# Tuning a minibinder against a bacterial DUF503 protein

The target was a bacterial DUF503 domain-containing protein, of which this sequence may be a single domain. Its site was a mostly helical surface where arginines bordered a hydrophobic patch of alanines and phenylalanines. All structures and outcomes here were computed, and none was checked by experiment.

Target sequence: MGSSVFEVGDARLSDWTSRRRAATPPETKAVHVGTLEVGLAVHAAQSLKDRRRSVESLKRRIRNTFNAAVADLDDDPVPGRARIGVSCVSNDPRRLDAQMRAILEFIERVHLDLEVTDDAIEIIHL

Starting binder, 78 residues: SPEERAEFEINPALPAELQRIVEENPDIFPPDIEEREEYTLDQLAQGILYALNMPEVSEETKARLRELLREVEAAMAQ

Folding the sequences together gives this model.
């Protein structure tokens, strides 16, 4: 009888009927999300292809340097401008804030053909 | 020229001055700052910029970190 081998698995049926949640302590210091939204001038862009090349290069450099997710936020891109979003997670909101600011300053210092025109940082406790 | 710039790759785990700052100030760096076997210029900049944005950083330590950052940025531009 193959069915008797699964009696240890009754916990799996309860998991199937409900959305799995992270089994963490109550909402104190468990999860924080940092977001950075950045507006950019793309100084050398003469075309949408030039813009895409510069923006994708920056996104890869951020992803390769930081433990971060990065996205192009433009729905209707134009040459010469871009908007990107960055997010990180941490259990420590002060360190997370330092990380988001480090990413912003990295963008400002290490990619000379892009200029930050505006930014917004948020730390969100989940 | 490319050959002149290619000499700037960082091979040690951390440059000696940055390692000294990390040892003196462990709480202002990411917890995993010492875990990598090698660092790129971008990763060095990451650690320095992170520390500069921590609230506990003394002005003396900021000055040392800014000097290192200038060296890293100069290497990136080469």
């Amino acid at each position: 009888m193959g069915s008797s081998v699964f009696e240890v698995g009754d916990a799996r049926l309860s998991d199937w009927t409900s959305r799995r949640r992270a089994a963490t302590p109550p909402e104190t210091k468990a999860v924080h999300v940092g977001t950075l939204e950045v507006g950019l001038a793309v100084h050398a862009a003469q075309s949408l292809k030039d813009r895409r090349r510069s923006v994708e290069s920056l996104k890869r450099r951020i992803r390769n340097t930081f433990n971060a997710a990065v996205a192009d936020l433009d729905d209707d891109p134009v040459p010469g401008r871009a908007r990107i979003g960055v997010s990180c997670v941490s259990n420590d909101p002060r360190r997370l804030d330092a990380q988001m600011r480090a990413i912003l300053e990295f963008i400002e210092r290490v990619h000379l053909d892009l200029e930050v025109t505006d930014d917004a940082i948020e730390i969100i406790h989940l | 020229s490319p050959e002149e710039r290619a000499e700037f790759e960082i091979n040690p785990a951390l440059p000696a001055e940055l390692q000294r700052i990390v040892e003196e100030n462990p709480d202002i760096f990411p917890p995993d700052i010492e875990e990598r076997e090698e660092y790129t210029l971008d990763q060095l900049a990451q650690g320095i910029l992170y520390a500069l944005n921590m609230p506990e950083v003394s002005e003396e330590t900021k000055a040392r970190l800014r000097e290192l950052l200038r060296e890293v940025e100069a290497a990136m531009a080469q």

The binder's helix 4 supplied most of the starting interface. Asp42 formed a salt bridge with target Arg61, Gln46 lay against target Thr65 and Phe66, and Leu49 covered target Ala102, Glu105 and Phe106. Tyr50 and Asn53 hydrogen-bonded to target Arg95 and Glu105, respectively. Each mutant was built from and compared with the incumbent, meaning the best design up to that point.

## 1. P31D, D42W and N53A

With P31D, D42W and N53A, the mutant ranked far below the start and was dropped. It had no reliable pose, leaving only the old contacts to reason from. Tryptophan could not reproduce Asp42's salt bridge to target Arg61, nor alanine Asn53's hydrogen bond to target Glu105; either loss may have mattered.

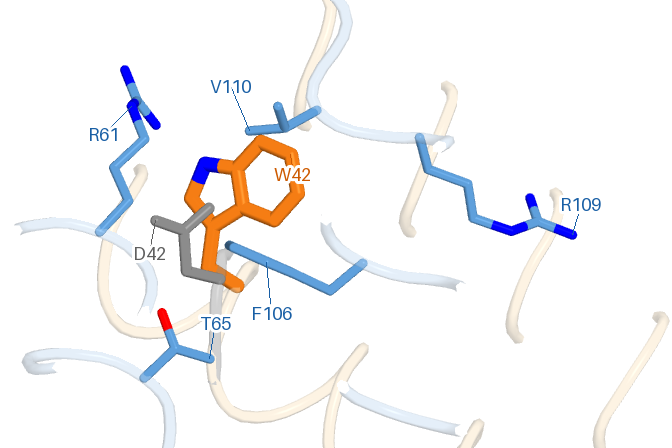
D42W beside target Arg61, Thr65 and Phe106, with the old side chain gray, the new one orange and target residues blue. Here and below, any dashes link polar atoms that lie close in one sampled model; some don't hold up in repeat predictions, and the text doesn't count them.

## 2. Y50N and M76V

Y50N with M76V was expected to hurt badly, and gave no dependable complex. Tyr50 had rested on target Arg95, Ala98 and Gln99, and Met76, in helix 5, on target Val110. Both replacements were shorter and perhaps could not reach.

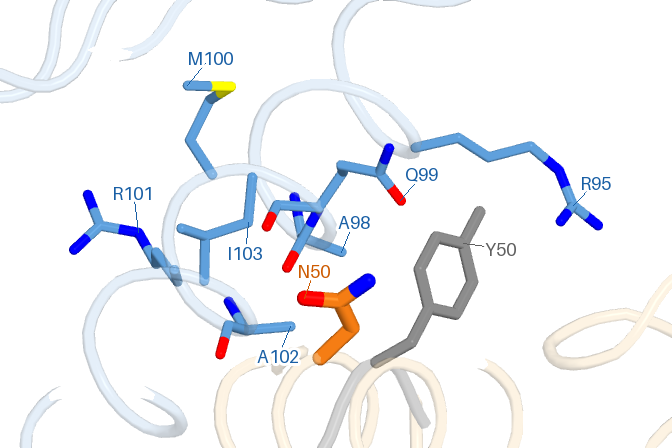
Y50N laid onto the earlier pose, near target Arg95, Ala98 and Gln99.

## 3. E7L and L18F

The E7L, L18F mutant ranked higher and became the incumbent. Neither position, in helices 1 and 2, contacted the target consistently before or after. Elsewhere, binder Ala45 settled against target Phe106, while Phe29 lost its backbone hydrogen bond to target Arg95. The benefit may have come indirectly, through the binder's own packing.

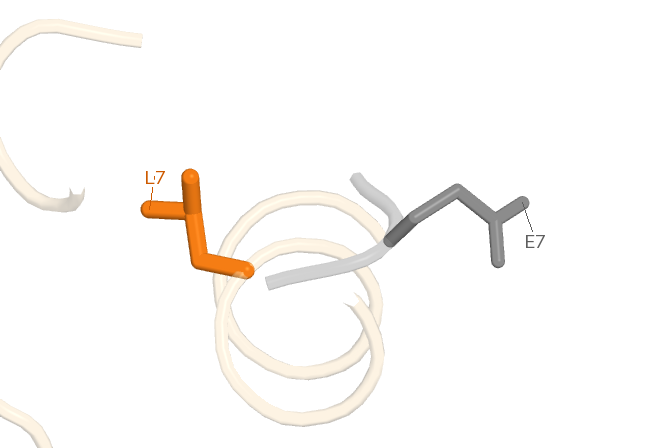
E7L with the old binder laid onto the new pose and no target residue close enough to draw.

## 4. Y50M, N53L and L69D

Combining Y50M, N53L and L69D made predicted affinity far lower, and the pose was uncertain. Methionine and leucine lacked the polar groups that had bonded to target Arg95 and Glu105. Aspartate at 69 offered charge where leucine had leaned on target Arg109, but did not rescue the combination.

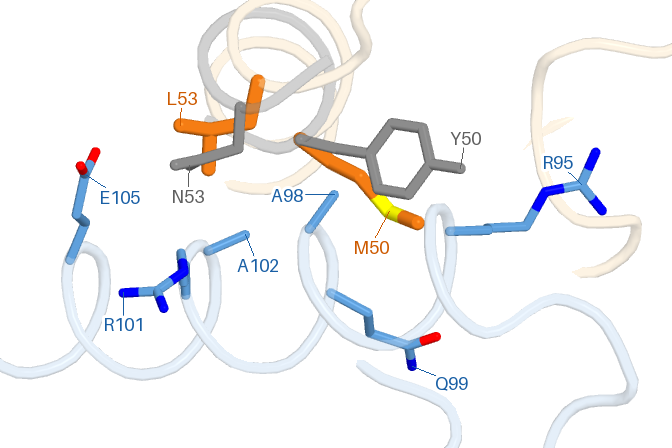
Y50M and N53L with target Arg95, Ala98, Arg101 and Glu105.

## 5. P31I and Y50Q

P31I plus Y50Q scored far below the incumbent. Binder Gln50 still touched target Ala98 and Gln99, but the hydrogen bond to target Arg95 disappeared, as did the one from Asp27's backbone. Position 31 made no lasting contact either way, so losing tyrosine seemed the likelier cause, though it was not tested alone.

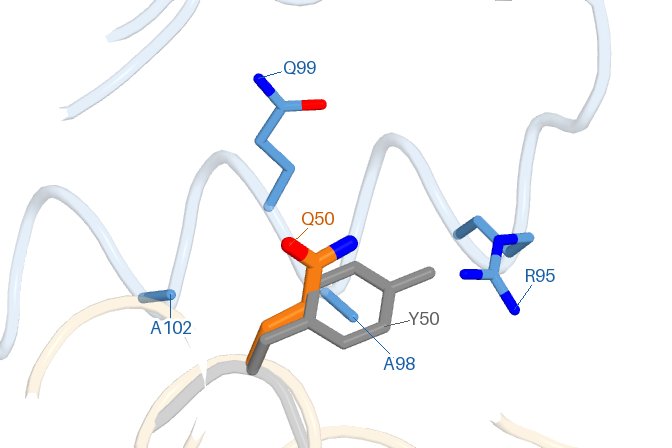
Y50Q among target Arg95, Ala98, Gln99 and Ala102.

## 6. A45V and Y50D

A mutant carrying A45V and Y50D was predicted to bind much more weakly and could not be placed with confidence. Valine may have crowded target Phe106, where alanine had fitted. Aspartate complemented the charge of target Arg95 but lacked tyrosine's reach and broad ring.

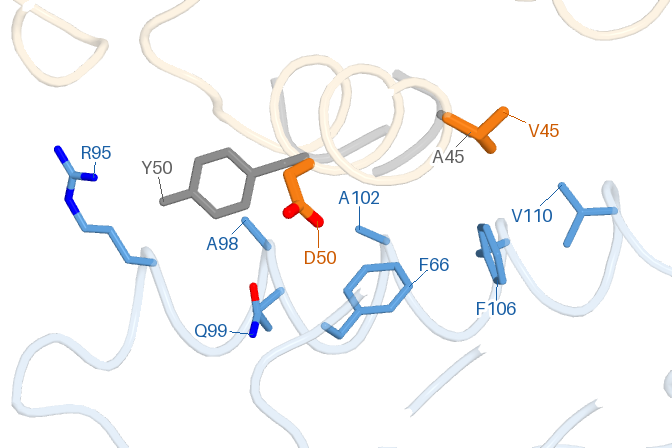
Y50D and A45V laid onto the earlier pose, with target Arg95, Ala98 and Phe106.

## 7. D42Q and L49I

D42Q together with L49I ranked far lower, with no trustworthy pose. Glutamine removed the charge that had paired with target Arg61. Isoleucine, which branches nearer the backbone than leucine, may also have fitted poorly over target Ala102 and Phe106.

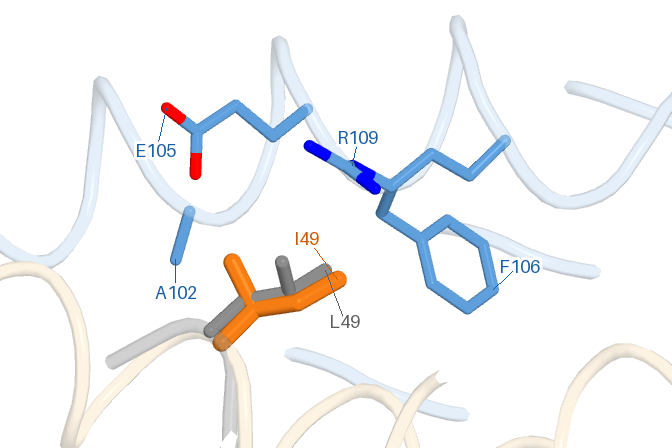
L49I superimposed on the earlier pose, facing target Ala102, Glu105 and Phe106.

## 8. Q46R and E73D

Q46R and E73D were jointly expected to help, and both were carried forward. Like glutamine, Arg46 hydrogen-bonded to the backbone of target Thr65 and lay against target Phe66. In helix 5, Asp73 kept the salt bridge to target Arg109 but no longer packed against it, and Tyr50 lost contact with target Gln99. These contacts did not explain the gain.

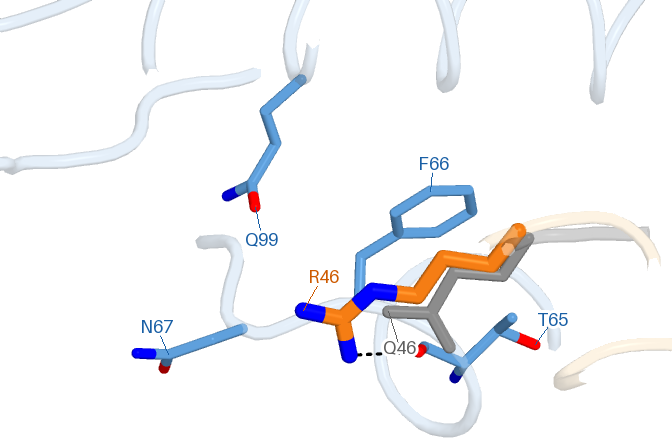
Q46R next to target Thr65, Phe66 and Asn67.

## 9. D32S, N53Y and D73E

Predicted affinity was much lower after D32S, N53Y and D73E. Yet Tyr53 retained the hydrogen bond to target Glu105 and also reached target Ala102, while Glu73 kept its salt bridge. Position 32 lost a faint contact with target Asn67, and Leu49 parted from target Arg109, but nothing clearly accounted for so large a drop.

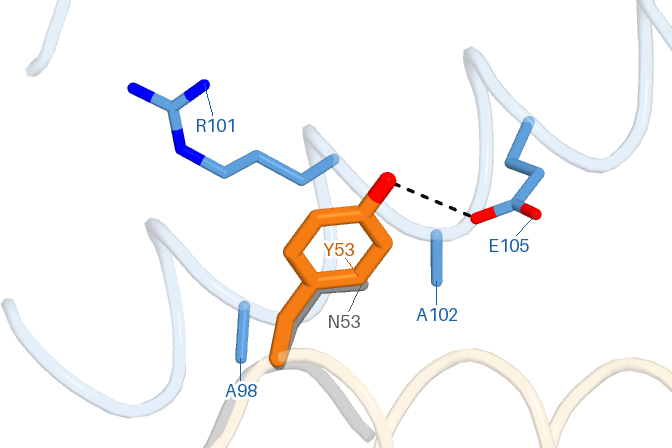
N53Y with target Ala98, Arg101, Ala102 and Glu105.

## 10. D27K and R46P

The D27K, R46P mutant scored far below the incumbent. Pro46 lost the hydrogen bond to target Thr65, and Asp42 lost its hold on target Arg61 and Thr65, suggesting that proline distorted helix 4. Lys27 kept its backbone bond to target Arg95 but may have brought like charges together.

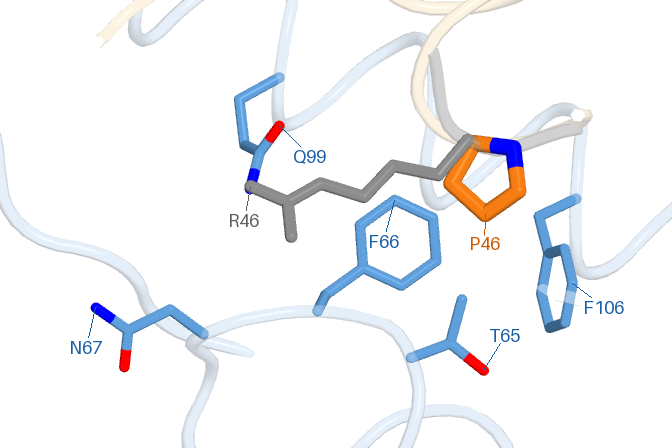
R46P near target Thr65, Phe66 and Phe106.

## 11. I28Q and D73I

Pairing I28Q with D73I was expected to hurt greatly and left the binding mode unresolved. Isoleucine could not replace Asp73's salt bridge to target Arg109. Binder loop residue Ile28 had bonded to target Arg95 through its backbone, so any effect there was probably indirect.

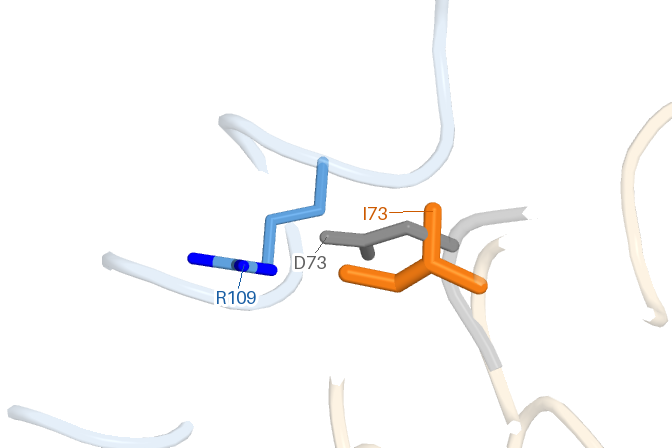
D73I laid onto the earlier pose beside target Arg109.

## 12. F29L and L49V

F29L with L49V ranked much lower, and no convincing complex emerged. Leu49 had spanned target Ala102, Glu105, Phe106 and Arg109, a surface valine was probably too short to cover. Phe29 had only grazed target Arg95 but may have supported its own loop.

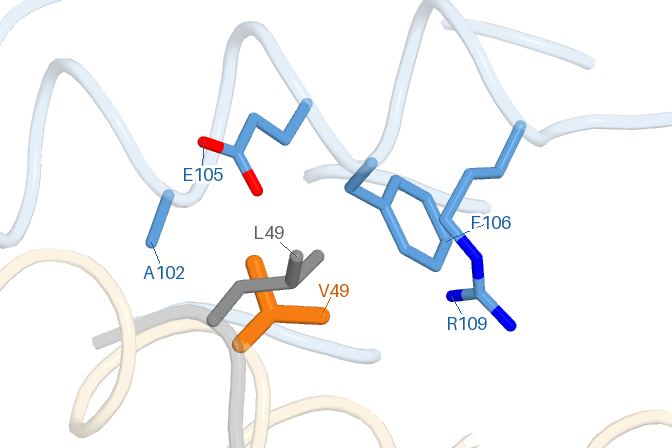
L49V opposite target Ala102, Glu105, Phe106 and Arg109.

## 13. P30E, N53Q and D73Y

With P30E, N53Q and D73Y, the design was predicted to bind far more weakly, and its placement was unreliable. Tyrosine removed the charge facing target Arg109, and glutamine's extra carbon may have misaligned the hydrogen bond to target Glu105. Pro30 had merely brushed target Arg95.

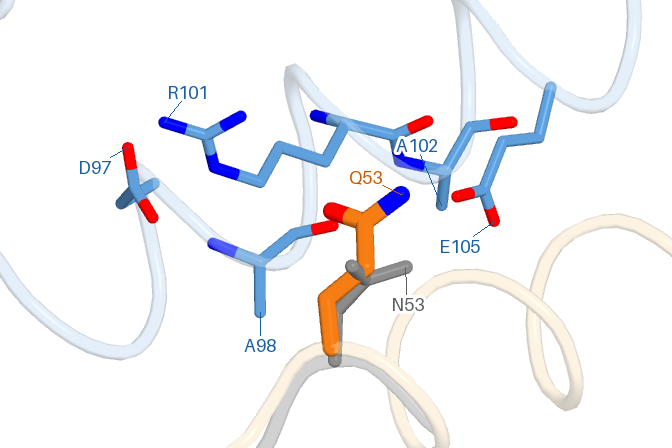
N53Q overlaid on the earlier pose, near target Ala98, Arg101 and Glu105.

## 14. P15Q, P31S and R46Q

P15Q, P31S and R46Q together scored above the incumbent and were all kept. The restored Gln46 made the same contacts as arginine, and neither Gln15 nor Ser31 steadily touched the target. Binder Glu3 gained a hydrogen bond to target Ser57, and Arg36 gained one to target Thr65's backbone. Leu7 now lay against target Arg61, with which Asp42 kept only its salt bridge. Removing prolines from helices 2 and 3 may have let the binder settle differently.

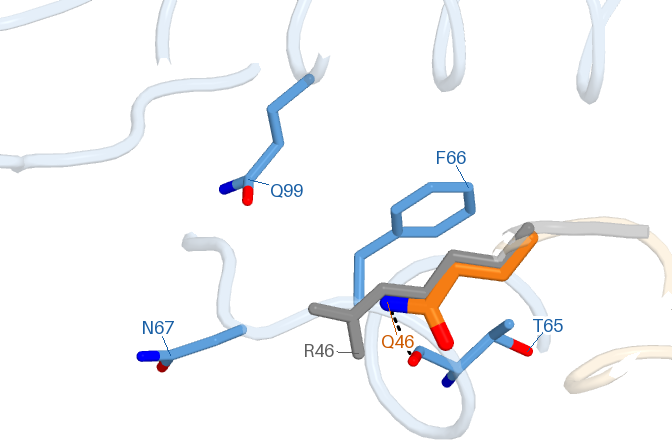
R46Q beside target Thr65, Phe66 and Asn67.

## 15. D42E and Q46D

D42E and Q46D gave far lower predicted affinity and no credible pose. Aspartate at 46 may have been too short to bond to target Thr65's backbone. Glutamate at 42 preserved the charge facing target Arg61, but its length may have spoiled the fit.

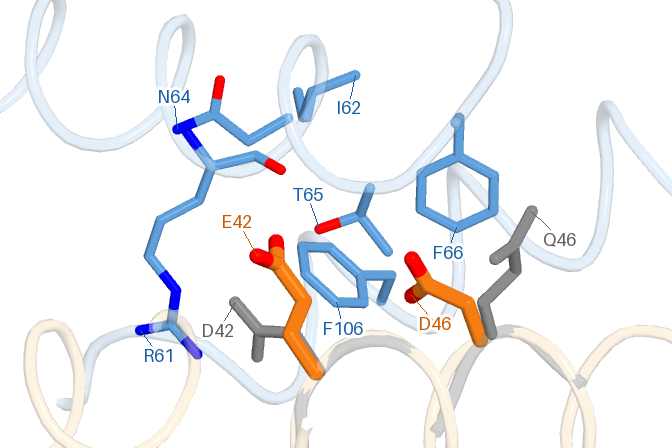
Q46D and D42E laid onto the earlier pose, with target Arg61, Thr65 and Phe66.

## 16. D27N and I28R

The D27N, I28R mutant ranked far lower. The loop's contacts with target Arg95 persisted, although binder Arg36 lost its bond to target Thr65. Making the loop more positive beside an arginine was a plausible cost.

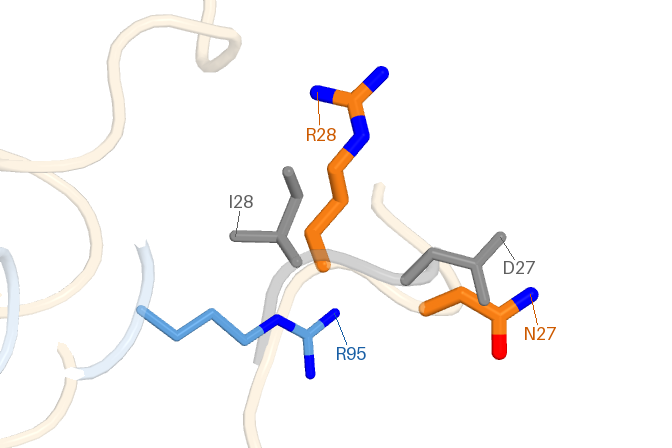
D27N and I28R near target Arg95.

## 17. I28A and D42E

I28A plus D42E was expected to hurt severely. Nevertheless, Glu42 kept the salt bridge to target Arg61 and hydrogen-bonded to target Thr65, and Phe29 regained its backbone bond to target Arg95. Ala28 remained marginal to the interface. The contacts left this result unexplained.

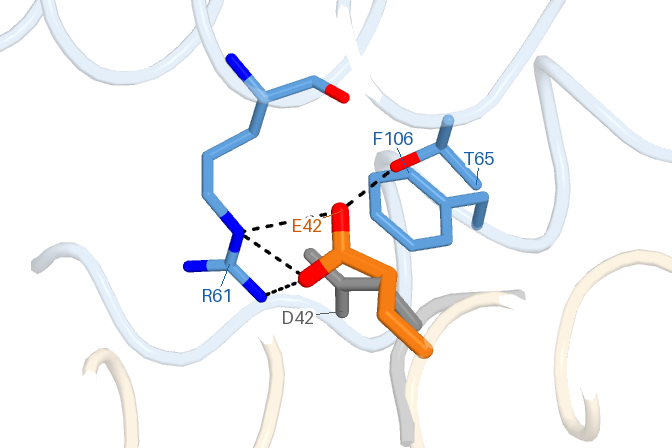
D42E with target Arg61, Thr65 and Phe106.

## 18. I28Y and D32H

I28Y with D32H scored far below the incumbent. Position 28 still skimmed target Arg95, and position 32 shifted its light touch from target Asn67 to Gln99. Such small differences explained little; lost negative charge or altered loop packing may have been responsible.

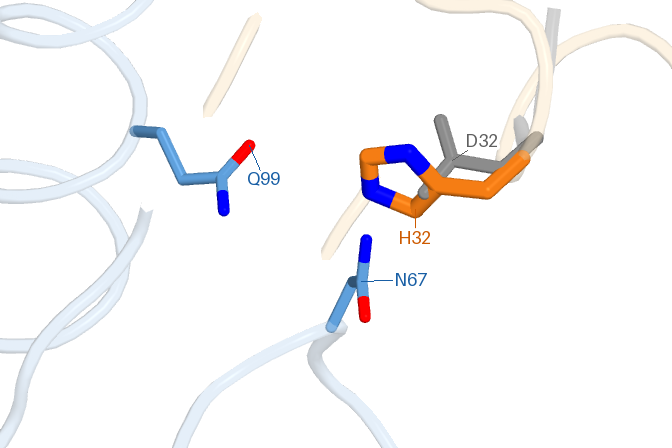
D32H near target Asn67 and Gln99.

## 19. D27E, F29L and Y50Q

After D27E, F29L and Y50Q, the mutant was predicted to bind much more weakly. Gln50 touched target Ala98 and Gln99 but no longer Arg95, which binder Pro30 now met. Gln46 lost its hydrogen bond to target Thr65, and Met54 left target Ala98, suggesting a shift along helix 4.

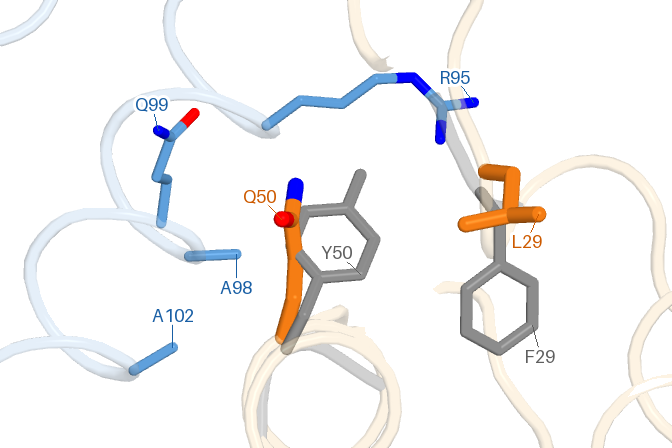
Y50Q and F29L with target Arg95, Ala98 and Gln99.

## What this target wants from a binder

The best design was mutant 14, which carried E7L, P15Q, L18F, P31S and E73D. It ranked far above the start, with a confidently predicted interface.

Final binder: SPEERALFEINPALQAEFQRIVEENPDIFPSDIEEREEYTLDQLAQGILYALNMPEVSEETKARLRELLREVDAAMAQ

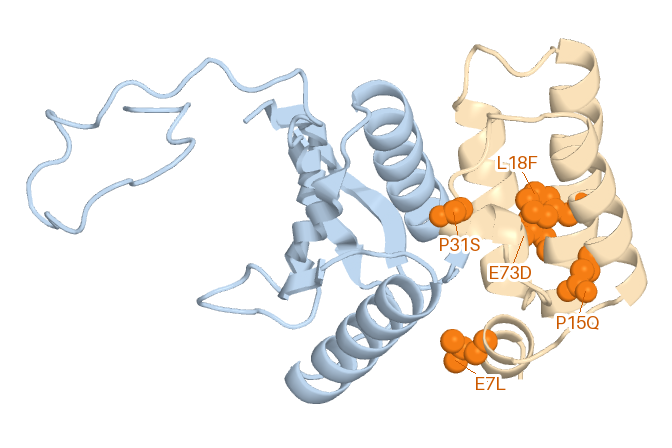
The final complex, with the target pale blue, the binder pale orange and side chains that differ from the start as orange spheres.

The predictions favored keeping helix 4's original face: a small Ala45 against target Phe106, Leu49 over target Ala102 and Phe106, and an aromatic Tyr50 against target Arg95 and Ala98. They also favored a compact, polar Asn53 for target Glu105, and a long hydrogen-bond donor at 46, glutamine or arginine, for target Thr65's backbone.

Around that center, the preferred design paired acids with arginines: binder Asp42, Glu56 and Asp73 met target Arg61, Arg94 and Arg109, respectively, while Asp27's backbone held target Arg95. Most retained changes lay outside the original interface.

Because every mutant combined changes, no single one earned the credit or blame. Overall, the predictions argued against proline in helix 4, replacing Leu49, Tyr50 or Asn53, removing acids near the target's arginines, and disturbing the binder loop around Ile28. Even conservative swaps such as D42E and L49I appeared only in mutants that ranked far lower, suggesting that shape mattered alongside charge and hydrophobicity.